# Tuning an antibody against a transposase helix-turn-helix domain

An arginine on one of the target's helices sits where the two chains of this antibody meet, touched by the third hypervariable loop of each. The target is a transposase IS30-like HTH domain-containing protein from Bacillota, possibly just one domain of it. All structures and binding outcomes here come from computer prediction, and none has been measured.

Target sequence: MARKYRFLSYEDRLKMESMLKNNMSVAAIAGELGMTRAAIYAELRKVGKAKDQKSYSADEAQKQLRR

Starting antibody Fv: VH: QVQLQESGPGLVKPSETLSLTCTVSGGSISSGNYEWGWIRQPPGKGLEWIGSIYSRGSTNYNPSLKSRVTISVDTSKNQFSLKMNSMTAADTAVYYCARGQGVVVSTEDGDIYDTFIYWGQGTLVTVSS VL: QSALTQPPSVSGAPGQRVAISCTGSSAFITREMPIHWYQQLPRTAPKLLIYGNRNRLSGVPDRFSGSQSGTSASLVITGLQPEDEADYFCQSYDLTRNSNVFGTGTKVTVL

This is the structural model for those sequences.
């Protein structure tokens, strides 16, 4: 795969939070952020939100993951 | 109602490039955040995802096919297209276009699942000399 | 890399129960990567039946149900009807390959 890893910035997390609350799917969010579905699911899993996606909080994720 | 229709040649010679177009009606490619996919099915066999393009132009390809696949979107014509290089007999299949979208679970708060809900009727592409 | 394996065929008489398994060769069938099920009637495109392991799409009869446990999922058809004769495919997402993956397909025959 030619795609390079990039990390979610706080700005990315804010966009992700907004998109999840607006009922955007993980595939759509990945497309919008220029990331893979795997990267978005990894973020959700790291903060325990893989099964409760609309409760994802950019502030909490930033705090927990120290990025 | 969103409808998808494949168009393109039904016969391709070995080593040539397949070019297919999916025309979308009843909805706009640019108006949502959908996955616009190409899936193929060799006669009597299973489904293989080829790749997808999103409304904003980013792409995701099956790694097994990536080296010879290009998917593009033309929002002015409300179409998305597949090009596949270096066709062989193994590429003979029915080719489908499909729209992937999030579906919200009505009985479970908040979960959204990405699925291919709308499909074209499919077009048979035969690779033969 | 990994395929979703289904039995090639299952059969049953009208009114009977049939079950179709879908098994991954890796752990990519997880609670985060749910299984979806499609019905493909002869000479038609696939149609979504079940999404997110067990959720029926609007208009799908309740005799169709899905479940998932470990690296395996199951589609069950109770009260089998002649119109249920079709091919059935599971589908999930392979996080390692960043790819949509369809199962090998199961032909359901109504006797």
């Amino acid at each position: 795969m030619a795609r390079k890893y990039r990390f979610l910035s706080y700005e990315d997390r804010l966009k992700m939070e907004s998109m999840l609350k607006n009922n955007m799917s993980v595939a759509a969010i990945a497309g919008e952020l220029g990331m893979t579905r795997a990267a978005i699911y990894a973020e959700l899993r790291k903060v325990g939100k893989a099964k409760d996606q609309k409760s994802y909080s950019a502030d909490e994720a930033q705090k927990q993951l120290r990025r | 109602q969103v409808q998808l229709q494949e168009s393109g040649p039904g016969l391709v010679k070995p080593s040539e490039t397949l070019s297919l177009t999916c025309t979308v009606s009843g909805g706009s490619i640019s108006s949502g955040n959908y996955e616009w996919g190409w899936i193929r099915q060799p006669p009597g066999k299973g489904l293989e995802w080829i790749g997808s393009i999103y409304s904003r132009g980013s792409t995701n390809y099956n790694p097994s096919l990536k080296s010879r696949v290009t998917i593009s979107v033309d929002t002015s014509k409300n179409q998305f297209s597949l090009k596949m290089n270096s066709m062989t007999a193994a590429d003979t299949a029915v080719y489908y276009c499909a729209r992937g979208q999030g579906v919200v679970v009505s009985t479970e708060d908040g979960d959204i699942y990405d699925t291919f809900i709308y499909w074209g009727q499919g077009t048979l592409v035969t690779v033969s000399s | 890399q990994s395929a979703l394996t289904q039995p090639p065929s299952v059969s049953g008489a009208p009114g009977q129960r049939v079950a179709i398994s879908c098994t991954g060769s890796s752990a990519f069938i997880t609670r985060e990567m749910p299984i979806h099920w499609y019905q493909q009637l002869p000479r038609t495109a696939p149609k979504l039946l079940i999404y997110g392991n067990r959720n029926r799409l609007s208009g799908v009869p309740d005799r169709f149900s899905g479940s998932q446990s470990g690296t395996s999922a199951s589609l069950v058809i109770t009260g089998l009807q002649p119109e249920d004769e079709a091919d059935y495919f599971c589908q999930s997402y392979d996080l390692t390959r960043n790819s949509n993956v369809f199962g090998t397909g199961t032909k359901v025959t109504v006797l």

Antibody residues are marked HC (heavy chain) or LC (light chain) and numbered sequentially along each chain. Unmarked residues, such as that arginine, R37, belong to the target. Each design is compared with the parent, the best design so far, and its substitutions are kept only if it becomes the new parent.

## HC D111N

The first substitution is D to N at HC position 111, in CDR-H3, where the aspartate only grazes K51, D52 and Q53. Predicted affinity increases, and this design becomes the parent.

The asparagine packs against K51 and Q53 and hydrogen-bonds to the backbone of D52 and Q53, while HC G110 and HC I112 gain backbone hydrogen bonds alongside. An amide probably suits this stretch because it can donate to backbone carbonyls and brings no negative charge near D52.

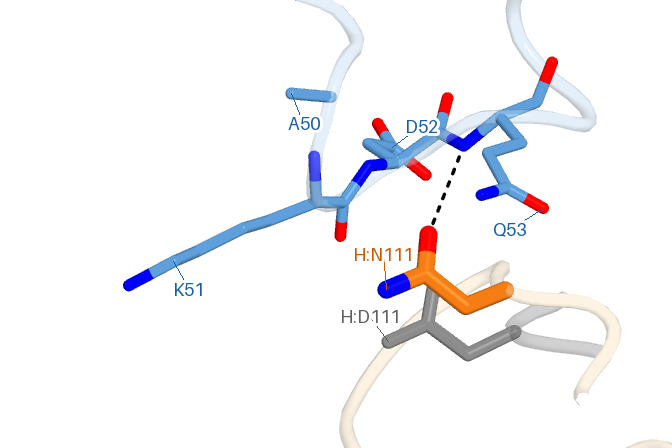
HC D111N beside target residues A50 to Q53, with the old side chain gray, the new one orange and the target blue. Dashes in these pictures mark polar contacts in a single prediction; the text follows the consensus of the predictions, so the two can differ.

## HC I112L and LC Y93R

This design changes I to L at HC position 112 and Y to R at LC position 93. The isoleucine lies against N23, M24, S25 and K54, and the tyrosine against R37. Computed binding goes down sharply.

No reliable complex emerges. A second arginine could repel R37, or leucine's different branching could fit poorly.

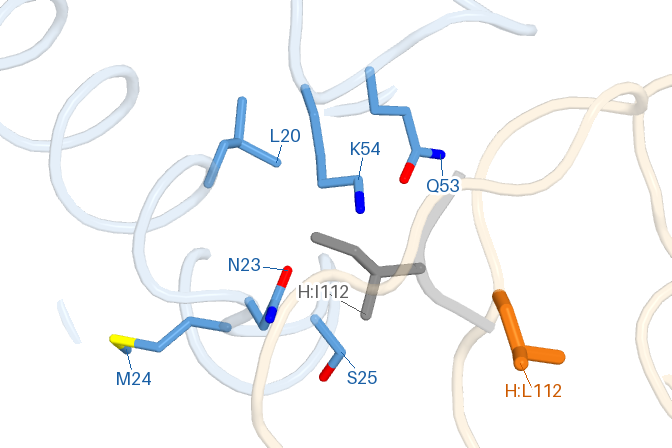
HC I112L overlaid on the parent's pose, near L20, N23 to S25, Q53 and K54.

## HC D114T and LC N100G

Next come D to T at HC position 114 and N to G at LC position 100. The aspartate forms a salt bridge with R37 and hydrogen-bonds to S25 and the A27 backbone, while the asparagine brushes R37. The design ranks far worse.

Its placement is uncertain. Losing the aspartate's charge is a plausible cause, though glycine may also loosen CDR-L3.

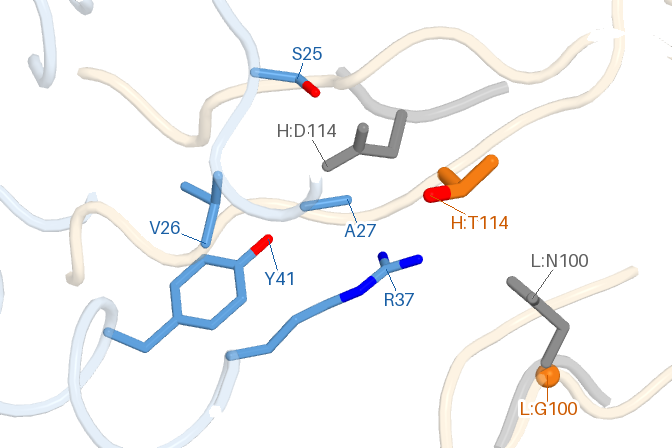
HC D114T and LC N100G on the parent's pose, with S25 to A27, R37 and Y41.

## HC R56D and HC D114T

Here R to D at HC position 56 accompanies D to T at HC position 114. The original residues form salt bridges with E32 and R37, respectively. Predicted affinity decreases greatly.

The prediction settles on no clear pose, perhaps because both charge pairs are gone and an acid now faces E32.

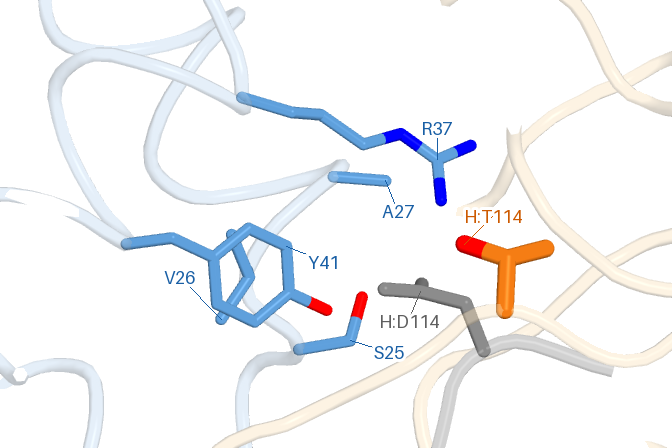
HC D114T on the parent's pose, near S25 to A27 and R37.

## HC N111E and LC N100R

The substitutions are N to E at HC position 111, which bonds to the D52 and Q53 backbone, and N to R at LC position 100, at the edge of R37. Together they are predicted to impair binding severely.

No dependable structure results. Each may set like charges together, glutamate near D52 and arginine near R37.

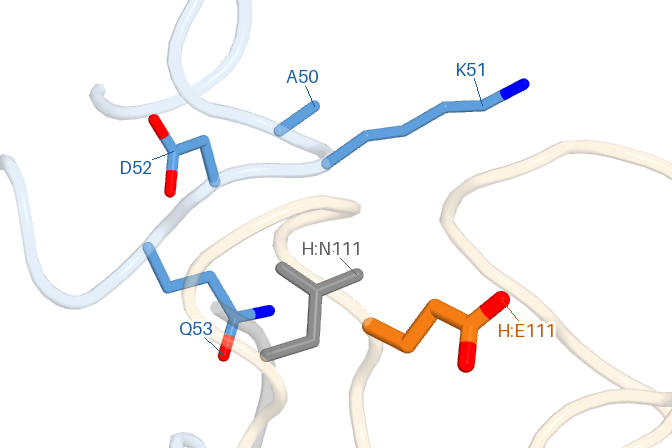
HC N111E on the parent's pose, beside A50 to Q53.

## HC Y54W

Y to W at HC position 54 enlarges a CDR-H2 ring that rests on A27. This design is predicted to bind more weakly.

Tryptophan adds contact with G31 and a hydrogen bond to the A27 backbone. HC N33 picks up E32, but HC R56 stops packing against it. The larger ring may disturb its neighbors, so extra contact need not help.

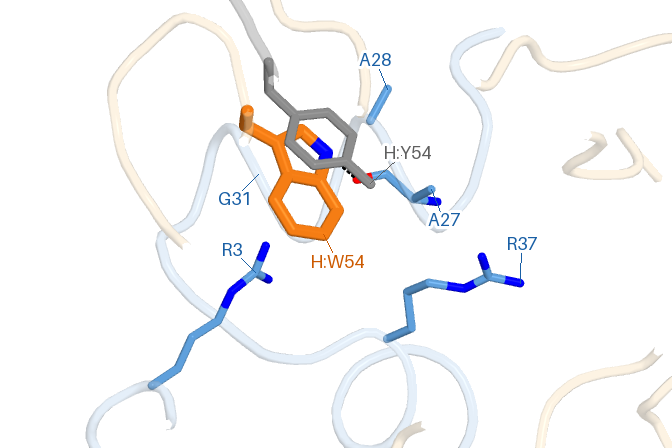
HC Y54W with A27, A28, G31 and R37.

## LC E32D and LC N98D

This design pairs E to D at LC position 32 with N to D at LC position 98. The glutamate skims A50 and K51, and the asparagine has no consistent contact. Computed binding goes up, making this the new parent.

LC D32 forms a salt bridge with R45 and packs on A50. LC D98 rests on T36 and hydrogen-bonds to the A38 backbone. Short acids often suit the exposed backbone amides at the start of a helix, as may happen here, but either substitution could account for the gain.

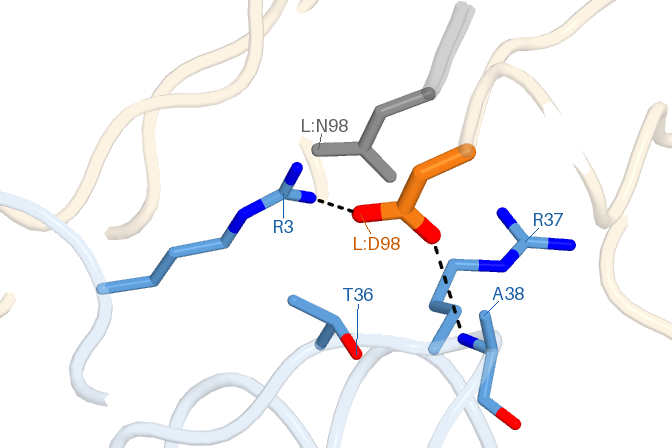
LC N98D beside T36, R37 and A38.

## HC V104L and LC Y93A

V to L at HC position 104 alters a contact with N23, and Y to A at LC position 93 removes the ring against R37. The pair ranks much worse.

Leucine makes no lasting contact, alanine hardly reaches R37, and the salt bridge from HC E35 to R37 disappears. The tyrosine may help hold R37 in place, although the leucine could share the blame.

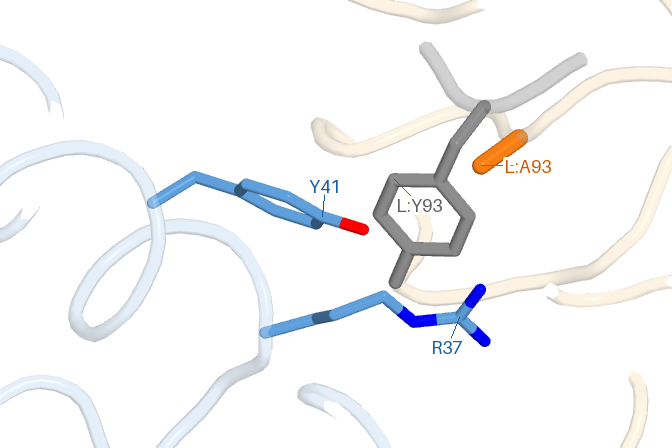
LC Y93A with R37 and Y41.

## HC N33M and HC D114Q

Now N to M at HC position 33, which touches A28, joins D to Q at HC position 114, the partner of R37 and S25. Predicted affinity decreases steeply.

Methionine packs on M24 and E32. Glutamine keeps the S25 hydrogen bond but loses the salt bridge and the bonds to the V26 and A27 backbone. LC D98 also loses its bond to A38. A neutral amide seems a poor stand-in for this acid, though it is not tested alone.

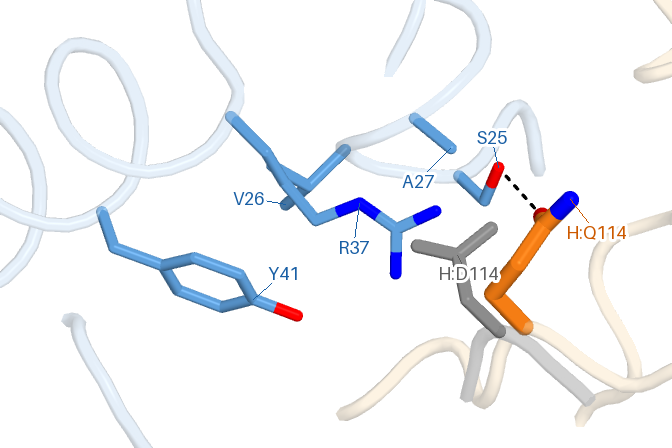
HC D114Q near S25 to A27 and R37.

## HC G110W and LC Y93W

The changes are G to W at HC position 110, whose backbone pairs with Q53 and K54, and Y to W at LC position 93, against R37. The design is predicted to bind far more weakly.

Both old interactions survive, and HC W110 also packs on K54. However, HC N111 loses its bond to Q53, HC I112 leaves M24, and LC L95 leaves Y41. The added bulk probably shifts the surrounding loops.

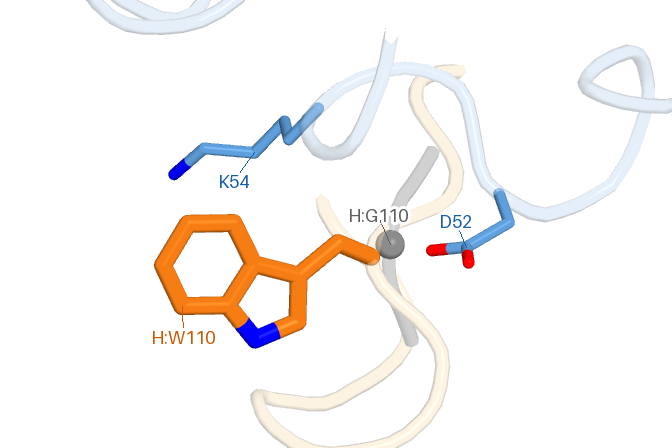
HC G110W with D52 and K54.

## HC S106T

S to T at HC position 106 changes a CDR-H3 residue with no stable target contact. Computed binding is essentially unchanged, and the parent stays.

Threonine also stays clear of the target, so its extra methyl group presumably matters little.

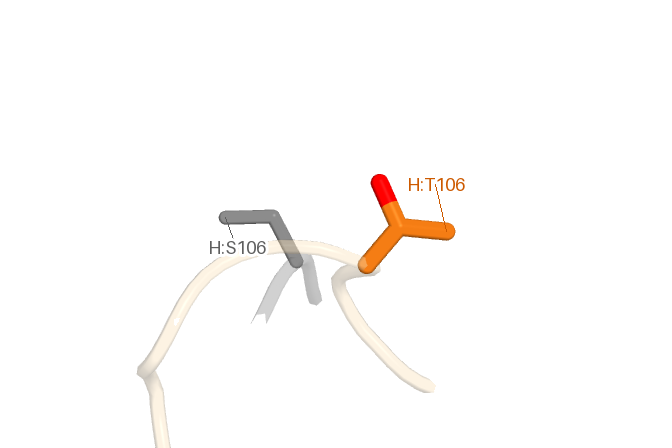
HC S106T, with no target residue close enough to draw.

## HC D114K and LC N100R

D to K at HC position 114 reverses the charge paired with R37, while N to R at LC position 100 replaces a glancing contact with the same arginine. Computed binding goes down a long way.

The complex cannot be placed with confidence. Crowding positive charges around R37 is the likely problem.

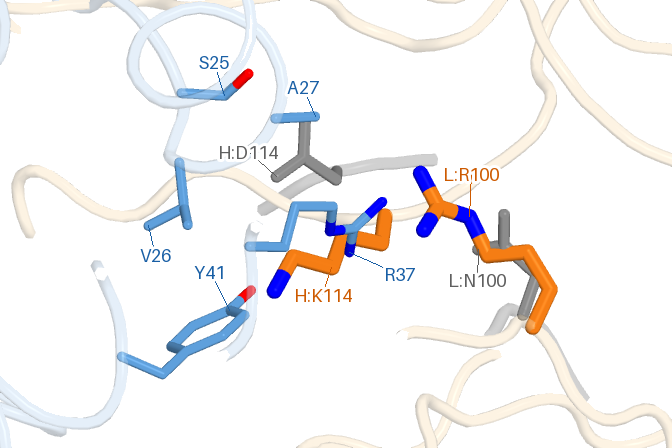
HC D114K and LC N100R on the parent's pose, with S25 to A27, R37 and Y41.

## HC E35R and HC V104P

This design makes E to R at HC position 35, another salt-bridge partner of R37, and V to P at HC position 104, against N23. It ranks far below the parent.

There is no trustworthy pose to inspect. The arginine could repel R37, and proline could distort CDR-H3.

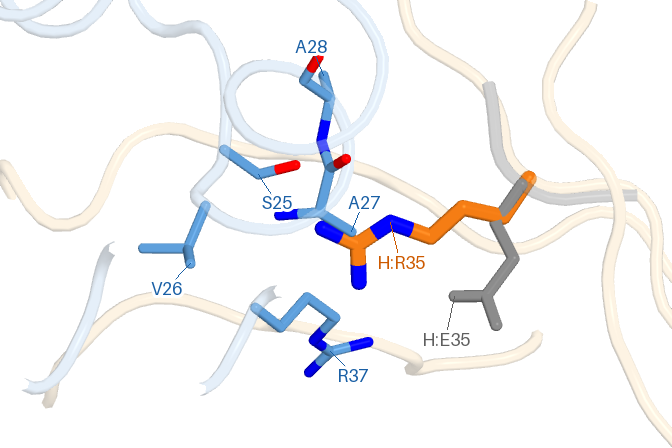
HC E35R on the parent's pose, near S25 to A28 and R37.

## HC N111L and HC I112Y

N to L at HC position 111 comes with I to Y at HC position 112. The asparagine bonds to the backbone from K51 to Q53, and the isoleucine nestles among L20, N23, M24, S25 and K54. These substitutions are predicted to impair binding greatly.

The binding mode is unresolved. Leucine's side chain cannot hydrogen-bond, and tyrosine may be too large for the isoleucine's place.

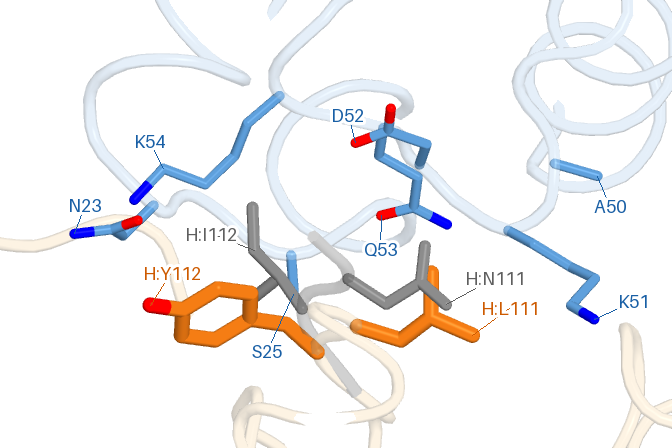
HC N111L and HC I112Y with N23, S25 and A50 to K54.

## HC R56Y and HC I112Q

Here the substitutions are R to Y at HC position 56, the partner of E32, and I to Q at HC position 112, against L20 and M24. Predicted affinity decreases markedly.

No convincing pose is found. Losing a salt bridge could explain this, as could putting a polar group into a hydrophobic contact.

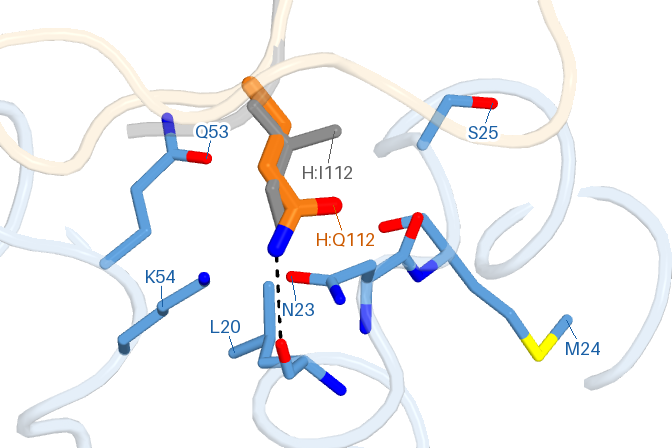
HC I112Q with L20, N23 to S25, Q53 and K54.

## HC N60S and LC D98E

N to S at HC position 60 changes a residue without consistent contact. D to E at LC position 98 lengthens the acid that touches T36 and bonds to the A38 backbone. The result ranks worse.

Serine makes no steady contact either. Glutamate packs on T36 and A38 but loses the hydrogen bond, and HC I112 slips off L20. The longer acid may overshoot, although the serine's effect is not separated.

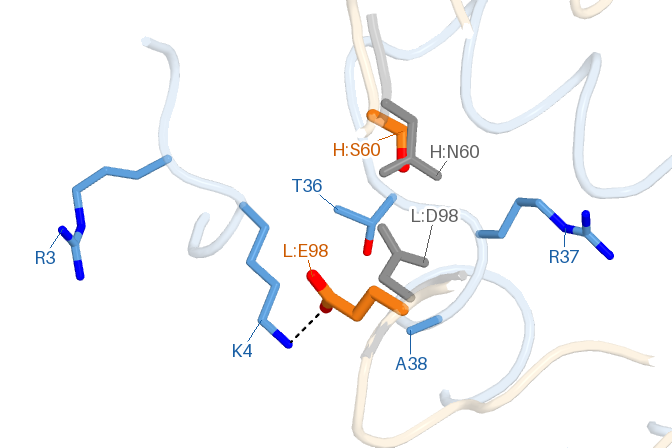
LC D98E and HC N60S, with T36 to A38, R3 and K4.

## HC S58R

S to R at HC position 58 replaces a CDR-H2 serine that just reaches G31. Predicted affinity stays about level, so the parent is retained.

Arginine packs on G34 and hydrogen-bonds to the M35 backbone, while HC I112 loses contact with L20 and M24. The gains and losses may cancel.

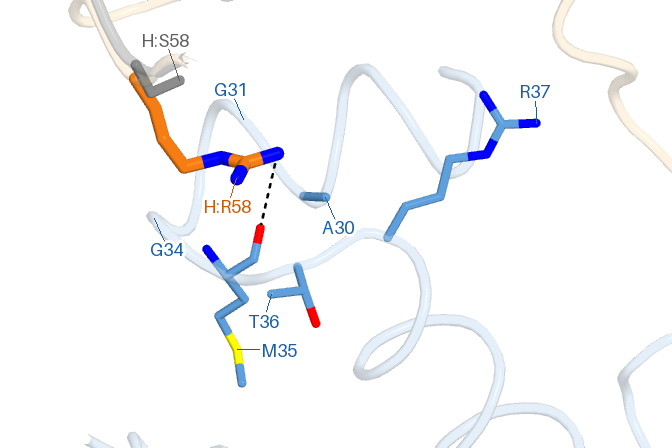
HC S58R near G31, G34, M35 and T36.

## HC G32N and HC S58R

G to N at HC position 32, which has no steady contact, is combined with S to R at HC position 58, near G31. This design is predicted to bind more tightly, and both substitutions are kept.

The asparagine packs against and hydrogen-bonds to E32, and the arginine again engages G34 and M35. CDR-H3 gains hydrogen bonds to A50, D52 and K54 while losing one to K51. Since the arginine alone is neutral, the asparagine probably makes the difference, by itself or in concert with it.

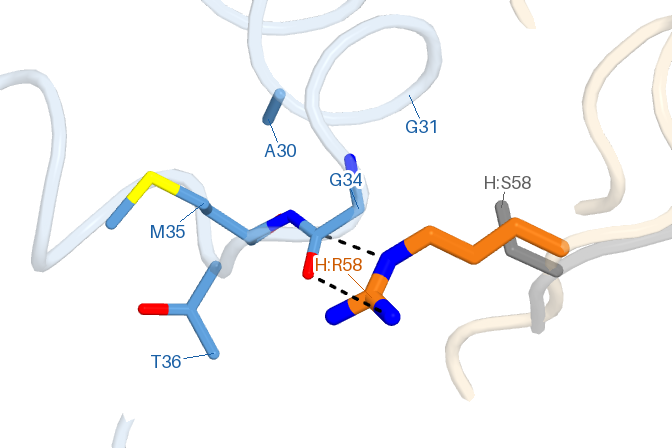
HC S58R with A30, G31 and G34 to T36.

## The resulting design

That last design is the best overall. It carries HC G32N, S58R and D111N with LC E32D and N98D, ranks far better than the start, and has a confidently predicted interface.

Final antibody Fv: VH: QVQLQESGPGLVKPSETLSLTCTVSGGSISSNNYEWGWIRQPPGKGLEWIGSIYSRGRTNYNPSLKSRVTISVDTSKNQFSLKMNSMTAADTAVYYCARGQGVVVSTEDGNIYDTFIYWGQGTLVTVSS VL: QSALTQPPSVSGAPGQRVAISCTGSSAFITRDMPIHWYQQLPRTAPKLLIYGNRNRLSGVPDRFSGSQSGTSASLVITGLQPEDEADYFCQSYDLTRDSNVFGTGTKVTVL

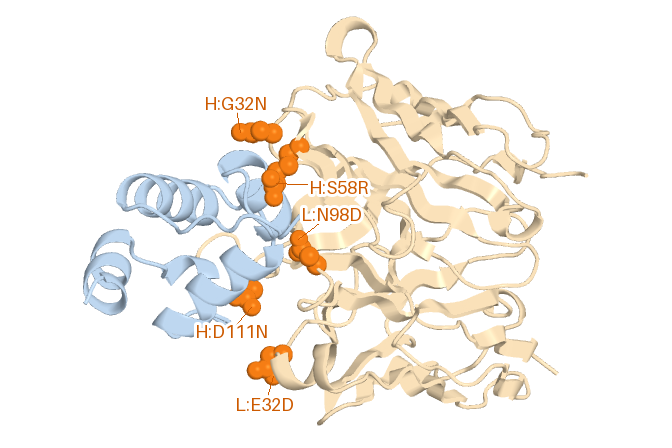
The final complex, with the target pale blue, the antibody pale orange and side chains that differ from the start as orange spheres.

## What this target wants from a binder

The predictions favor acids at HC 35 and HC 114 around R37, with tyrosine at LC 93 packed against it. They favor isoleucine at HC 112 against L20 and M24, and glycine at HC 110 and asparagine at HC 111 along the backbone from A50 to K54.

Toward E32, they favor arginine at HC 56 and asparagine at HC 32, with tyrosine at HC 54 on the same helix. Aspartate appears to suit LC 98, at the A38 backbone. LC M33 and LC L95 cover Y41, though neither is varied.

The predictions disfavor positive charge near R37, an acid at HC 111, and tryptophan at HC 54, and probably extra bulk at HC 110 or LC 93. Most of these preferences rest on paired substitutions, so the evidence is cleanest for HC N111 and HC Y54.